Q: What is the target, and where does the binder sit?

A: It is a serine/threonine-protein phosphatase, possibly a single domain of one. A 69-residue minibinder pairs its first strand with a target strand and reaches the neighbouring helix and loops. Every structure and outcome here is predicted rather than measured.

Q: The target sequence is: MKADSSSVSTSSTSSEKLEETRPSVLVRRIDDNNEVEEGGTTSSTQTTTSTSTTTTTSTTSTSDVSSAVINSGTRTADLDRQIETLMRCECLSEQEVKVLCAKAREILMQEGNVQRIDAPVTICGDVHGQFHDLMELFRVGGQVPETNYLFLGDFVDRGFYSVETFLLLLALKIRYPDRMMLIRGNHESRQITQVYGFYDECLRKYGSAVVWRCCTEVFDCLSLSAVINGRIFCVHGGLSPSIQTIDQIRTIDRKQEVPHDGNIFKLFFKKYF

The starting binder is: PLEPNEIVVFLFGDADDPDDARWIEIRAHIPPDDDGDDDDDADVEIVEVDPRYLADAEELADTLRDILS

Computed backbone of the complex, before any changes:
Amino acid sequence: MKADSSSVSTSSTSSEKLEETRPSVLVRRIDDNNEVEEGGTTSSTQTTTSTSTTTTTSTTSTSDVSSAVINSGTRTADLDRQIETLMRCECLSEQEVKVLCAKAREILMQEGNVQRIDAPVTICGDVHGQFHDLMELFRVGGQVPETNYLFLGDFVDRGFYSVETFLLLLALKIRYPDRMMLIRGNHESRQITQVYGFYDECLRKYGSAVVWRCCTEVFDCLSLSAVINGRIFCVHGGLSPSIQTIDQIRTIDRKQEVPHDGNIFKLFFKKYF
Amino acid sequence: PLEPNEIVVFLFGDADDPDDARWIEIRAHIPPDDDGDDDDDADVEIVEVDPRYLADAEELADTLRDILS
């Protein structure tokens, strides 16, 4: 339905799609009363963020693989090999993706809805499967773990290498959980990825929807926002208009699909954090 | 390798445009909290911008200056 799908988050056909022509970054100031202010700048279309809160498991290796054949050193070597493979823009096997996504969910479930981040940090907006631009970012801005990164969502869709891009970011998150911070964008949803390319890419590269499903379950576990130095509130897209404070964001149950009718939020900074 | 209290913002070009190979790079220094001078100007610099994104870069830089001032 064109009228129903004319909201900013939907449409897969060329004539019915809403155009997302520019990267989006939403940065806002928090006033002295910890209230949302309208004075911030919206850099693009306001989008729906998911609401979900779940404790992720720790970043420790899985202990179900004991020392006889496999140990934590072997698991680190597997992860480092997978990072190296992904850095060459090569896909992991479907089984490797399942394991990687399960580990990512464990880590992300332990993180809160609002990440606390200290400068120095490099912030990256929309990536949209632009794998080679991501490689250039790491070349110019520094490699993980030498540089701290905050990615503001929209990892997938539109570009040609969404699978390799997202899985590389997840692998780096698992490997360096304190150096790689990821928050959810509007494209980290089942509905939008079926329209803007990620679902089709997963089917083409793997022959089934299994990888897509694994990835979308990870989307649900992503944090919603971040605060840098207690002063800069970073979020990809809109939250409900009823959410006026950062504390309200902390209470959202984020482990779910992104709602269709996302809401706009306001950004606040407290100058004395 | 960033300076202490530095943030860098990178924005990629449009994924659907093969000629859009550039990005936006903005650097900002967060003033120390215990400076005691709430009127310190934030040091925000647009390091690189594809001309197609100049308006977005200026808007973001202005927002950062407002937040950090």

How do they meet?

A: Binder E6, V8 and F10 form backbone hydrogen bonds along target V121, I123 and G125. Binder F10, F12 and W23 gather around target L137, while the binder's helix rests against target V27 to R29.

Q: What does V8→A do as a first step?

A: It outperforms the start in silico and is kept. On the binder's first strand, alanine retains valine's backbone hydrogen bonds to target V121 and I123 and its contact with T122, so the pairing seems not to need a branched side chain here. Binder S69 also gains a backbone hydrogen bond to target R29, but the local contacts don't explain the gain.

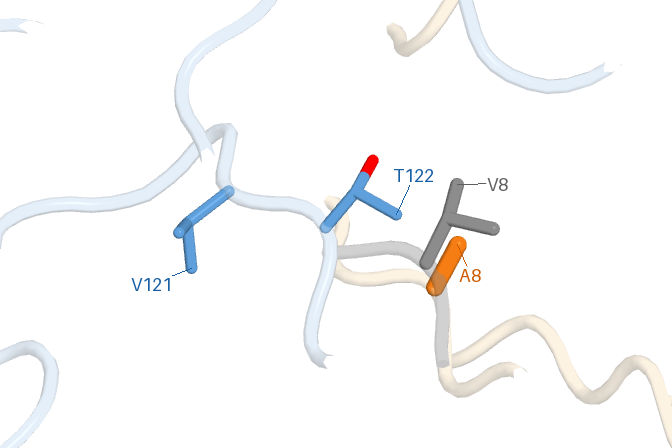
V8→A beside target V121 and T122, with the old side chain gray, the new one orange and target residues blue. Throughout, dashed lines are the polar contacts of just the one model drawn; the text goes by what most predictions agree on, which may be fewer bonds.

Q: What about L11→I + G13→Y + D33→Y?

A: That is expected to hurt badly, so it is dropped. Binder strand position 11 loses its contact with target V25. In the following loop, glycine's backbone hydrogen bond to target Q130 gives way to a bond from tyrosine to target R29. Loop position 33, which only grazed target R231, now lies against N229 and G230. The binder sits differently, perhaps because tyrosine cannot fit where glycine did, though no change is tested alone.

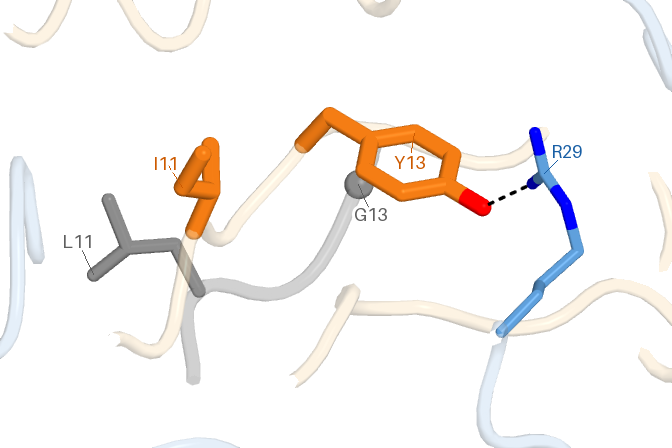
L11→I + G13→Y near target R29, with the old binder overlaid on the new pose.

Q: And L11→V + D14→P?

A: The pair outperforms the best design so far in silico, and both changes carry forward. Binder V11 only brushes target V25, where leucine made fuller contact, and loop position 14 stays marginal to target Q130. Binder A15, however, gains a backbone hydrogen bond to Q130. Proline may stiffen the loop into a useful shape, and valine suits strands, but their effects can't be separated.

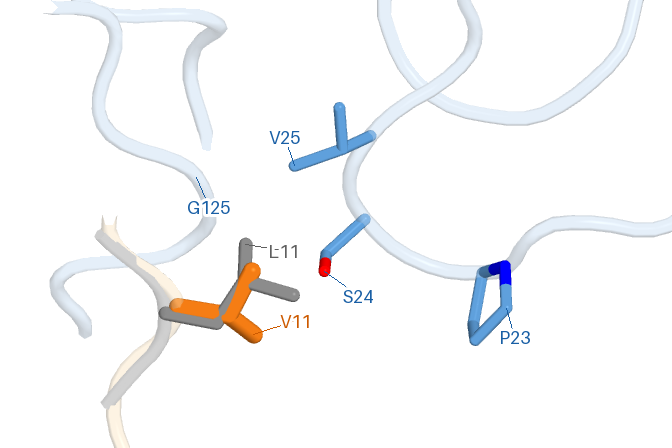
L11→V with target P23, S24, V25 and G125.

Q: How does A15→Y + R22→Y fare?

A: It underperforms heavily in silico and is set aside. Binder A15 had hydrogen-bonded to target Q130 and nestled against Q130 and R158, while binder R22, also in a loop, had no lasting contact. The variant cannot be placed reliably, so its contacts are unknown. A large ring may crowd the space alanine occupied.

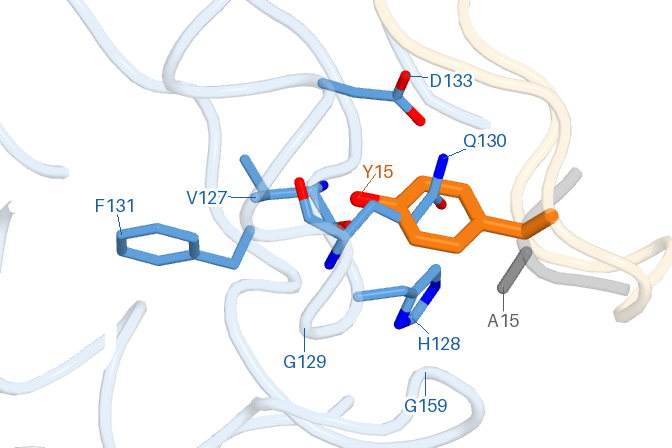
A15→Y overlaid on the earlier pose, near target H128, Q130, F131 and D133.

Q: What comes of V11→A + A15→S + E59→R?

A: These changes are expected to hurt greatly, and none is kept. Beforehand, binder V11 brushed target V25, A15 met target Q130 and R158, and helix residue E59 formed a salt bridge with target R22. No dependable arrangement emerges afterwards. Arginine at 59 would face another positive charge, and alanine may weaken the strand, but either explanation is an inference.

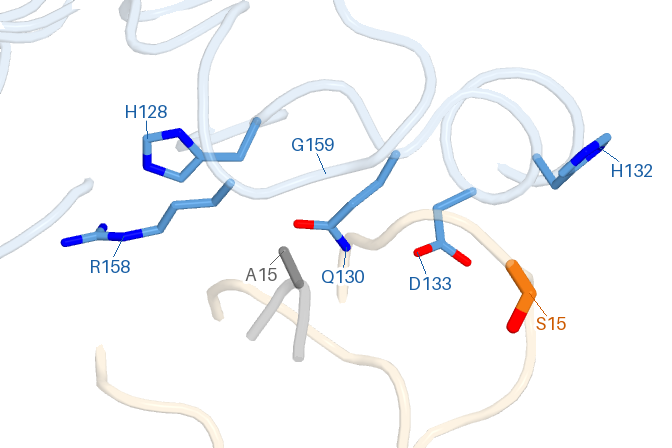
A15→S overlaid on the earlier pose, near target Q130, H132, D133 and R158.

Q: And V11→A + P14→D + A21→P?

A: In silico it underperforms by a wide margin and is discarded. Binder V11, P14 and loop residue A21 had only light contact with target V25, Q130 and D133 respectively, and the variant's placement is uncertain, so contacts explain little. Removing one proline and adding another could reshape the loop. V11→A, shared with the previous step, is also a suspect.

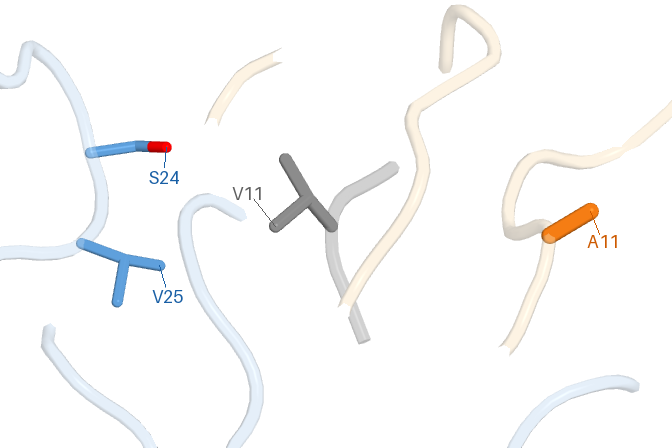
V11→A overlaid on the earlier pose, beside target S24 and V25.

Q: What happens with I7→D + L60→D?

A: The pair is expected to hurt severely and goes no further. Binder strand residue I7 lay against target V121, and helix residue L60 skimmed target V25 and V27. The prediction now settles on no trustworthy binding position. Burying aspartate among nonpolar groups is costly, which could disturb the interface or the binder's own fold.

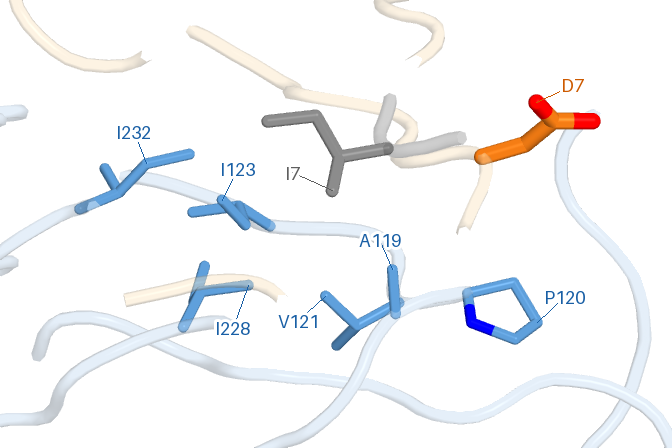
I7→D overlaid on the earlier pose, among target V121, I123, I228 and I232.

Q: How about N5→V + F10→Y + D56→W?

A: It strongly underperforms the best design so far in silico, so that design stands. Binder loop position 5 loses its faint touch on target A119. Y10 preserves the strand pairing and contacts with target T122 and L137, but loses V140. Helix position 56 trades a slight contact with target R22 for packing against P23 and V25. The binder shifts, and its L2 and I7 lose their packing around target V121. The new tryptophan contacts apparently don't make up for the losses.

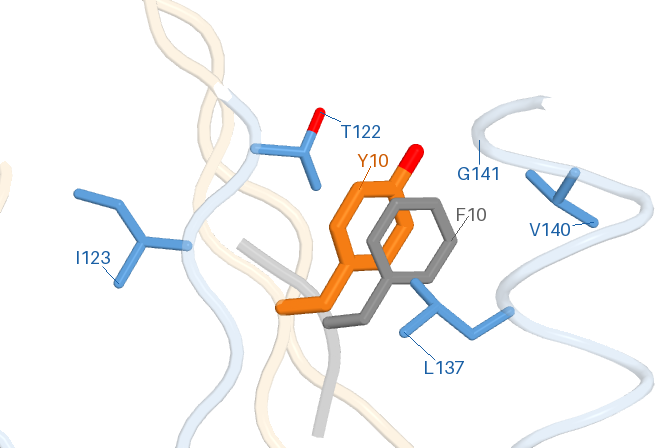
F10→Y with target T122, I123, L137, V140 and G141.

Q: What does E25→D + E59→L + L64→P do?

A: This step is expected to hurt a great deal and is not adopted. Binder E25, on the second strand, grazed target V140, E59 paired with target R22, and L64 leaned on target V27. The variant has no reliable modelled position. Leucine cannot form the salt bridge, and proline tends to break helices, so either could contribute.

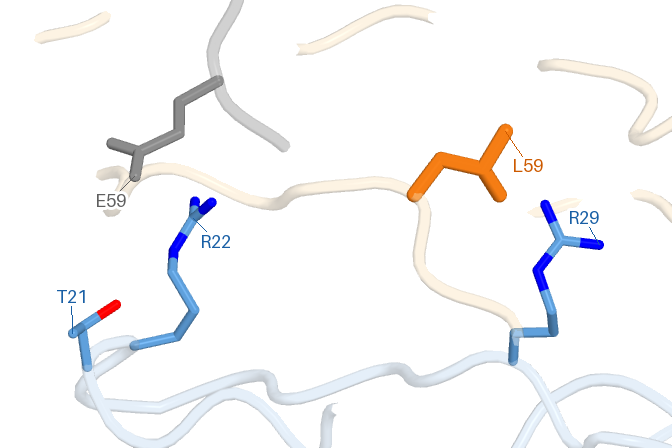
E59→L overlaid on the earlier pose, near target T21, R22 and R29.

Q: And I67→V by itself?

A: It performs about the same in silico, so isoleucine stays. In the binder's helix, valine still reaches target V27, R28, R29 and I232. Its backbone hydrogen bond to R29 disappears, as does the one from binder A15 to target Q130. This patch appears to tolerate a slightly smaller nonpolar side chain.

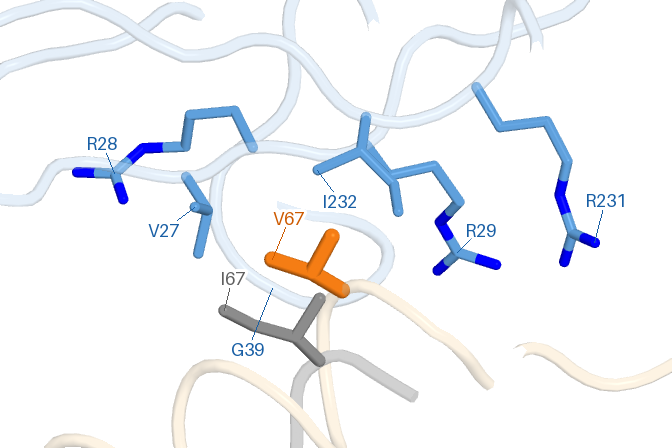
I67→V with target V27, R28, R29 and I232.

Q: What about L2→A + F10→Y + A21→M?

A: The combination underperforms sharply in silico and is left behind. Binder loop position 2 goes from packing against target P120 and V121 to skimming that area. Y10 retains phenylalanine's contacts, while position 21 moves from the fringe of target D133 to that of D31 and D32. As the binder shifts, its I7 gains target I123 and I228 and its W23 pairs with the backbone of target I30, but its A15 and P31 lose hydrogen bonds and L64 leaves target V27. Both steps containing F10→Y shift the pose, hinting that a hydroxyl suits this nonpolar patch poorly, though neither isolates it.

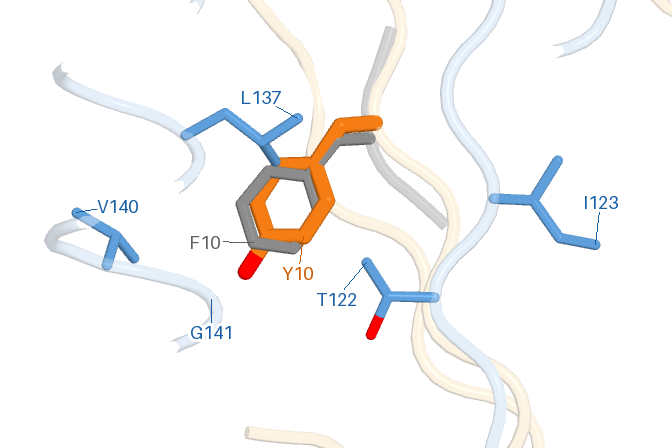
F10→Y beside target T122, L137 and V140.

Q: How does A15→S + A21→V + E25→H turn out?

A: It is expected to help, and all three changes are kept. Binder S15 holds the backbone hydrogen bond to target Q130 without alanine's packing. V21 now rests against target E136, where alanine merely grazed D133, and position 25 stays peripheral to target V140. Binder D16 gains contact with target Q130 and hydrogen bonds to the backbone of F131 and H132, although binder F12 loses Q130 and L68 loses its bond to target R231. A better-seated loop is plausible, with no single change earning the credit. Serine at 15 is evidently acceptable in this company.

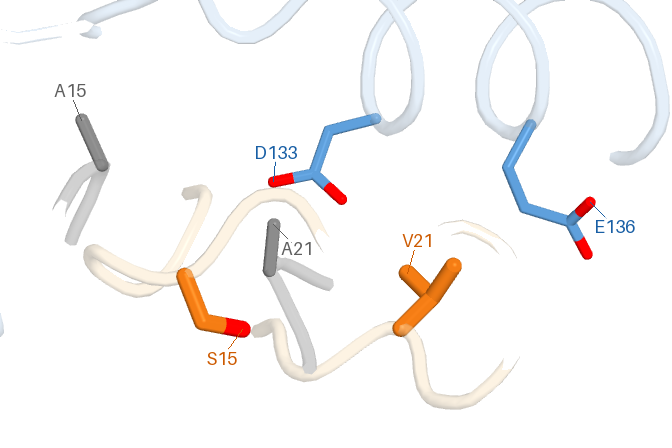
A15→S + A21→V near target D133 and E136, with the old binder overlaid on the new pose.

Q: And A8→V + F12→L + T63→R?

A: The result is roughly level in silico, leaving the best design so far in place. Binder position 8 keeps its contacts. Strand residue F12 had touched target C124, V127, D133, L134 and L137, whereas leucine reaches only D133. Helix position 63 loses its faint contact with target V27. Meanwhile binder I7 gains target I123 and F10 gains target G141, which may offset the loss of the ring.

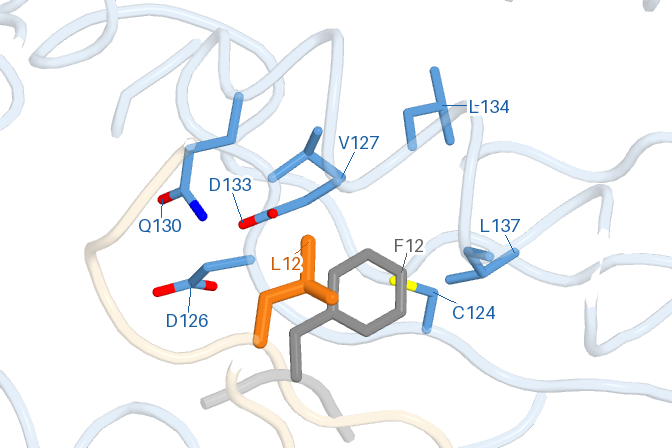
F12→L with target C124, V127, D133, L134 and L137.

Q: What does V9→A do?

A: This single change is expected to hurt substantially, so valine remains. On the binder's first strand, V9 packed against target V25 and I123, while alanine scarcely reaches I123. The binder shifts, its G13 loses a hydrogen bond to target Q130, and its D16 loses contact with Q130 and the bond to F131. Valine's nonpolar bulk probably holds the strand, and with it the loop, in position.

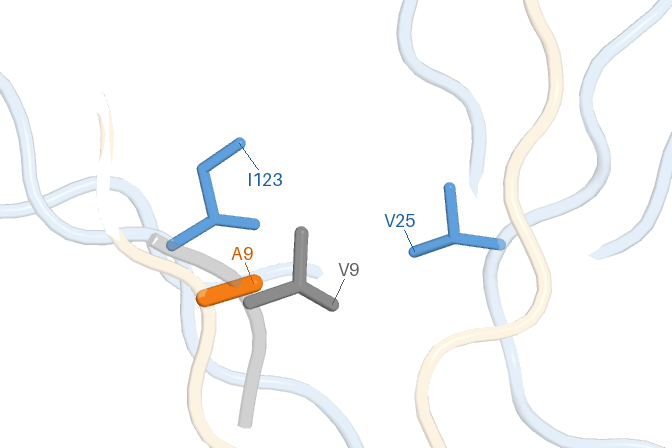
V9→A with target V25 and I123.

Q: Which design comes out best overall?

A: The one carrying V8→A + L11→V + D14→P + A15→S + A21→V + E25→H. It far outperforms the start in silico, with a confidently predicted interface. Its sequence is: PLEPNEIAVFVFGPSDDPDDVRWIHIRAHIPPDDDGDDDDDADVEIVEVDPRYLADAEELADTLRDILS

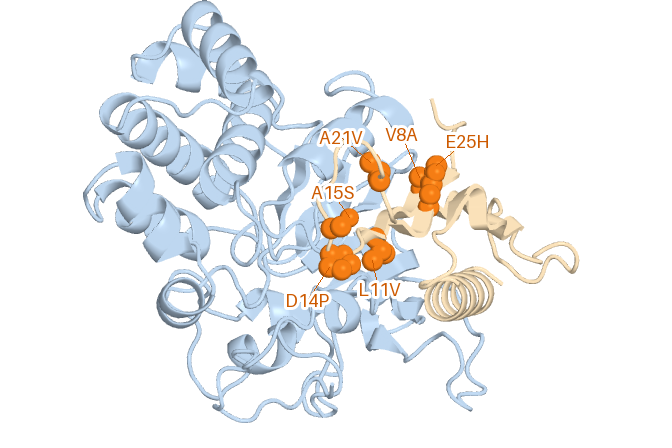
The whole final complex, with the target pale blue, the binder pale orange and side chains that differ from the start as orange spheres.

Q: So what does this target want from a binder?

A: The predictions favor a strand whose positions 8 and 10 pair with the backbone of target V121, I123 and G125. Alanine suffices at binder position 8, but 9 needs valine's bulk, and nonpolar I7 and V11 flank them. Binder F10, F12 and W23 cover the helix around target L137, though leucine at 12 is tolerated in one combination.

They also favor a binder loop with G13, P14 and a small residue at 15 near target Q130, with D16 bonding to the target backbone and V21 against target E136. At binder position 67, either isoleucine or valine serves against target V27 to R29.

The clearest thing to avoid is alanine at binder position 9. Evidence from combined changes also cautions against tyrosine at 10, 13 or 15, alanine at 11, aspartate at 7 or 60, proline at 64, and giving up the glutamate at 59.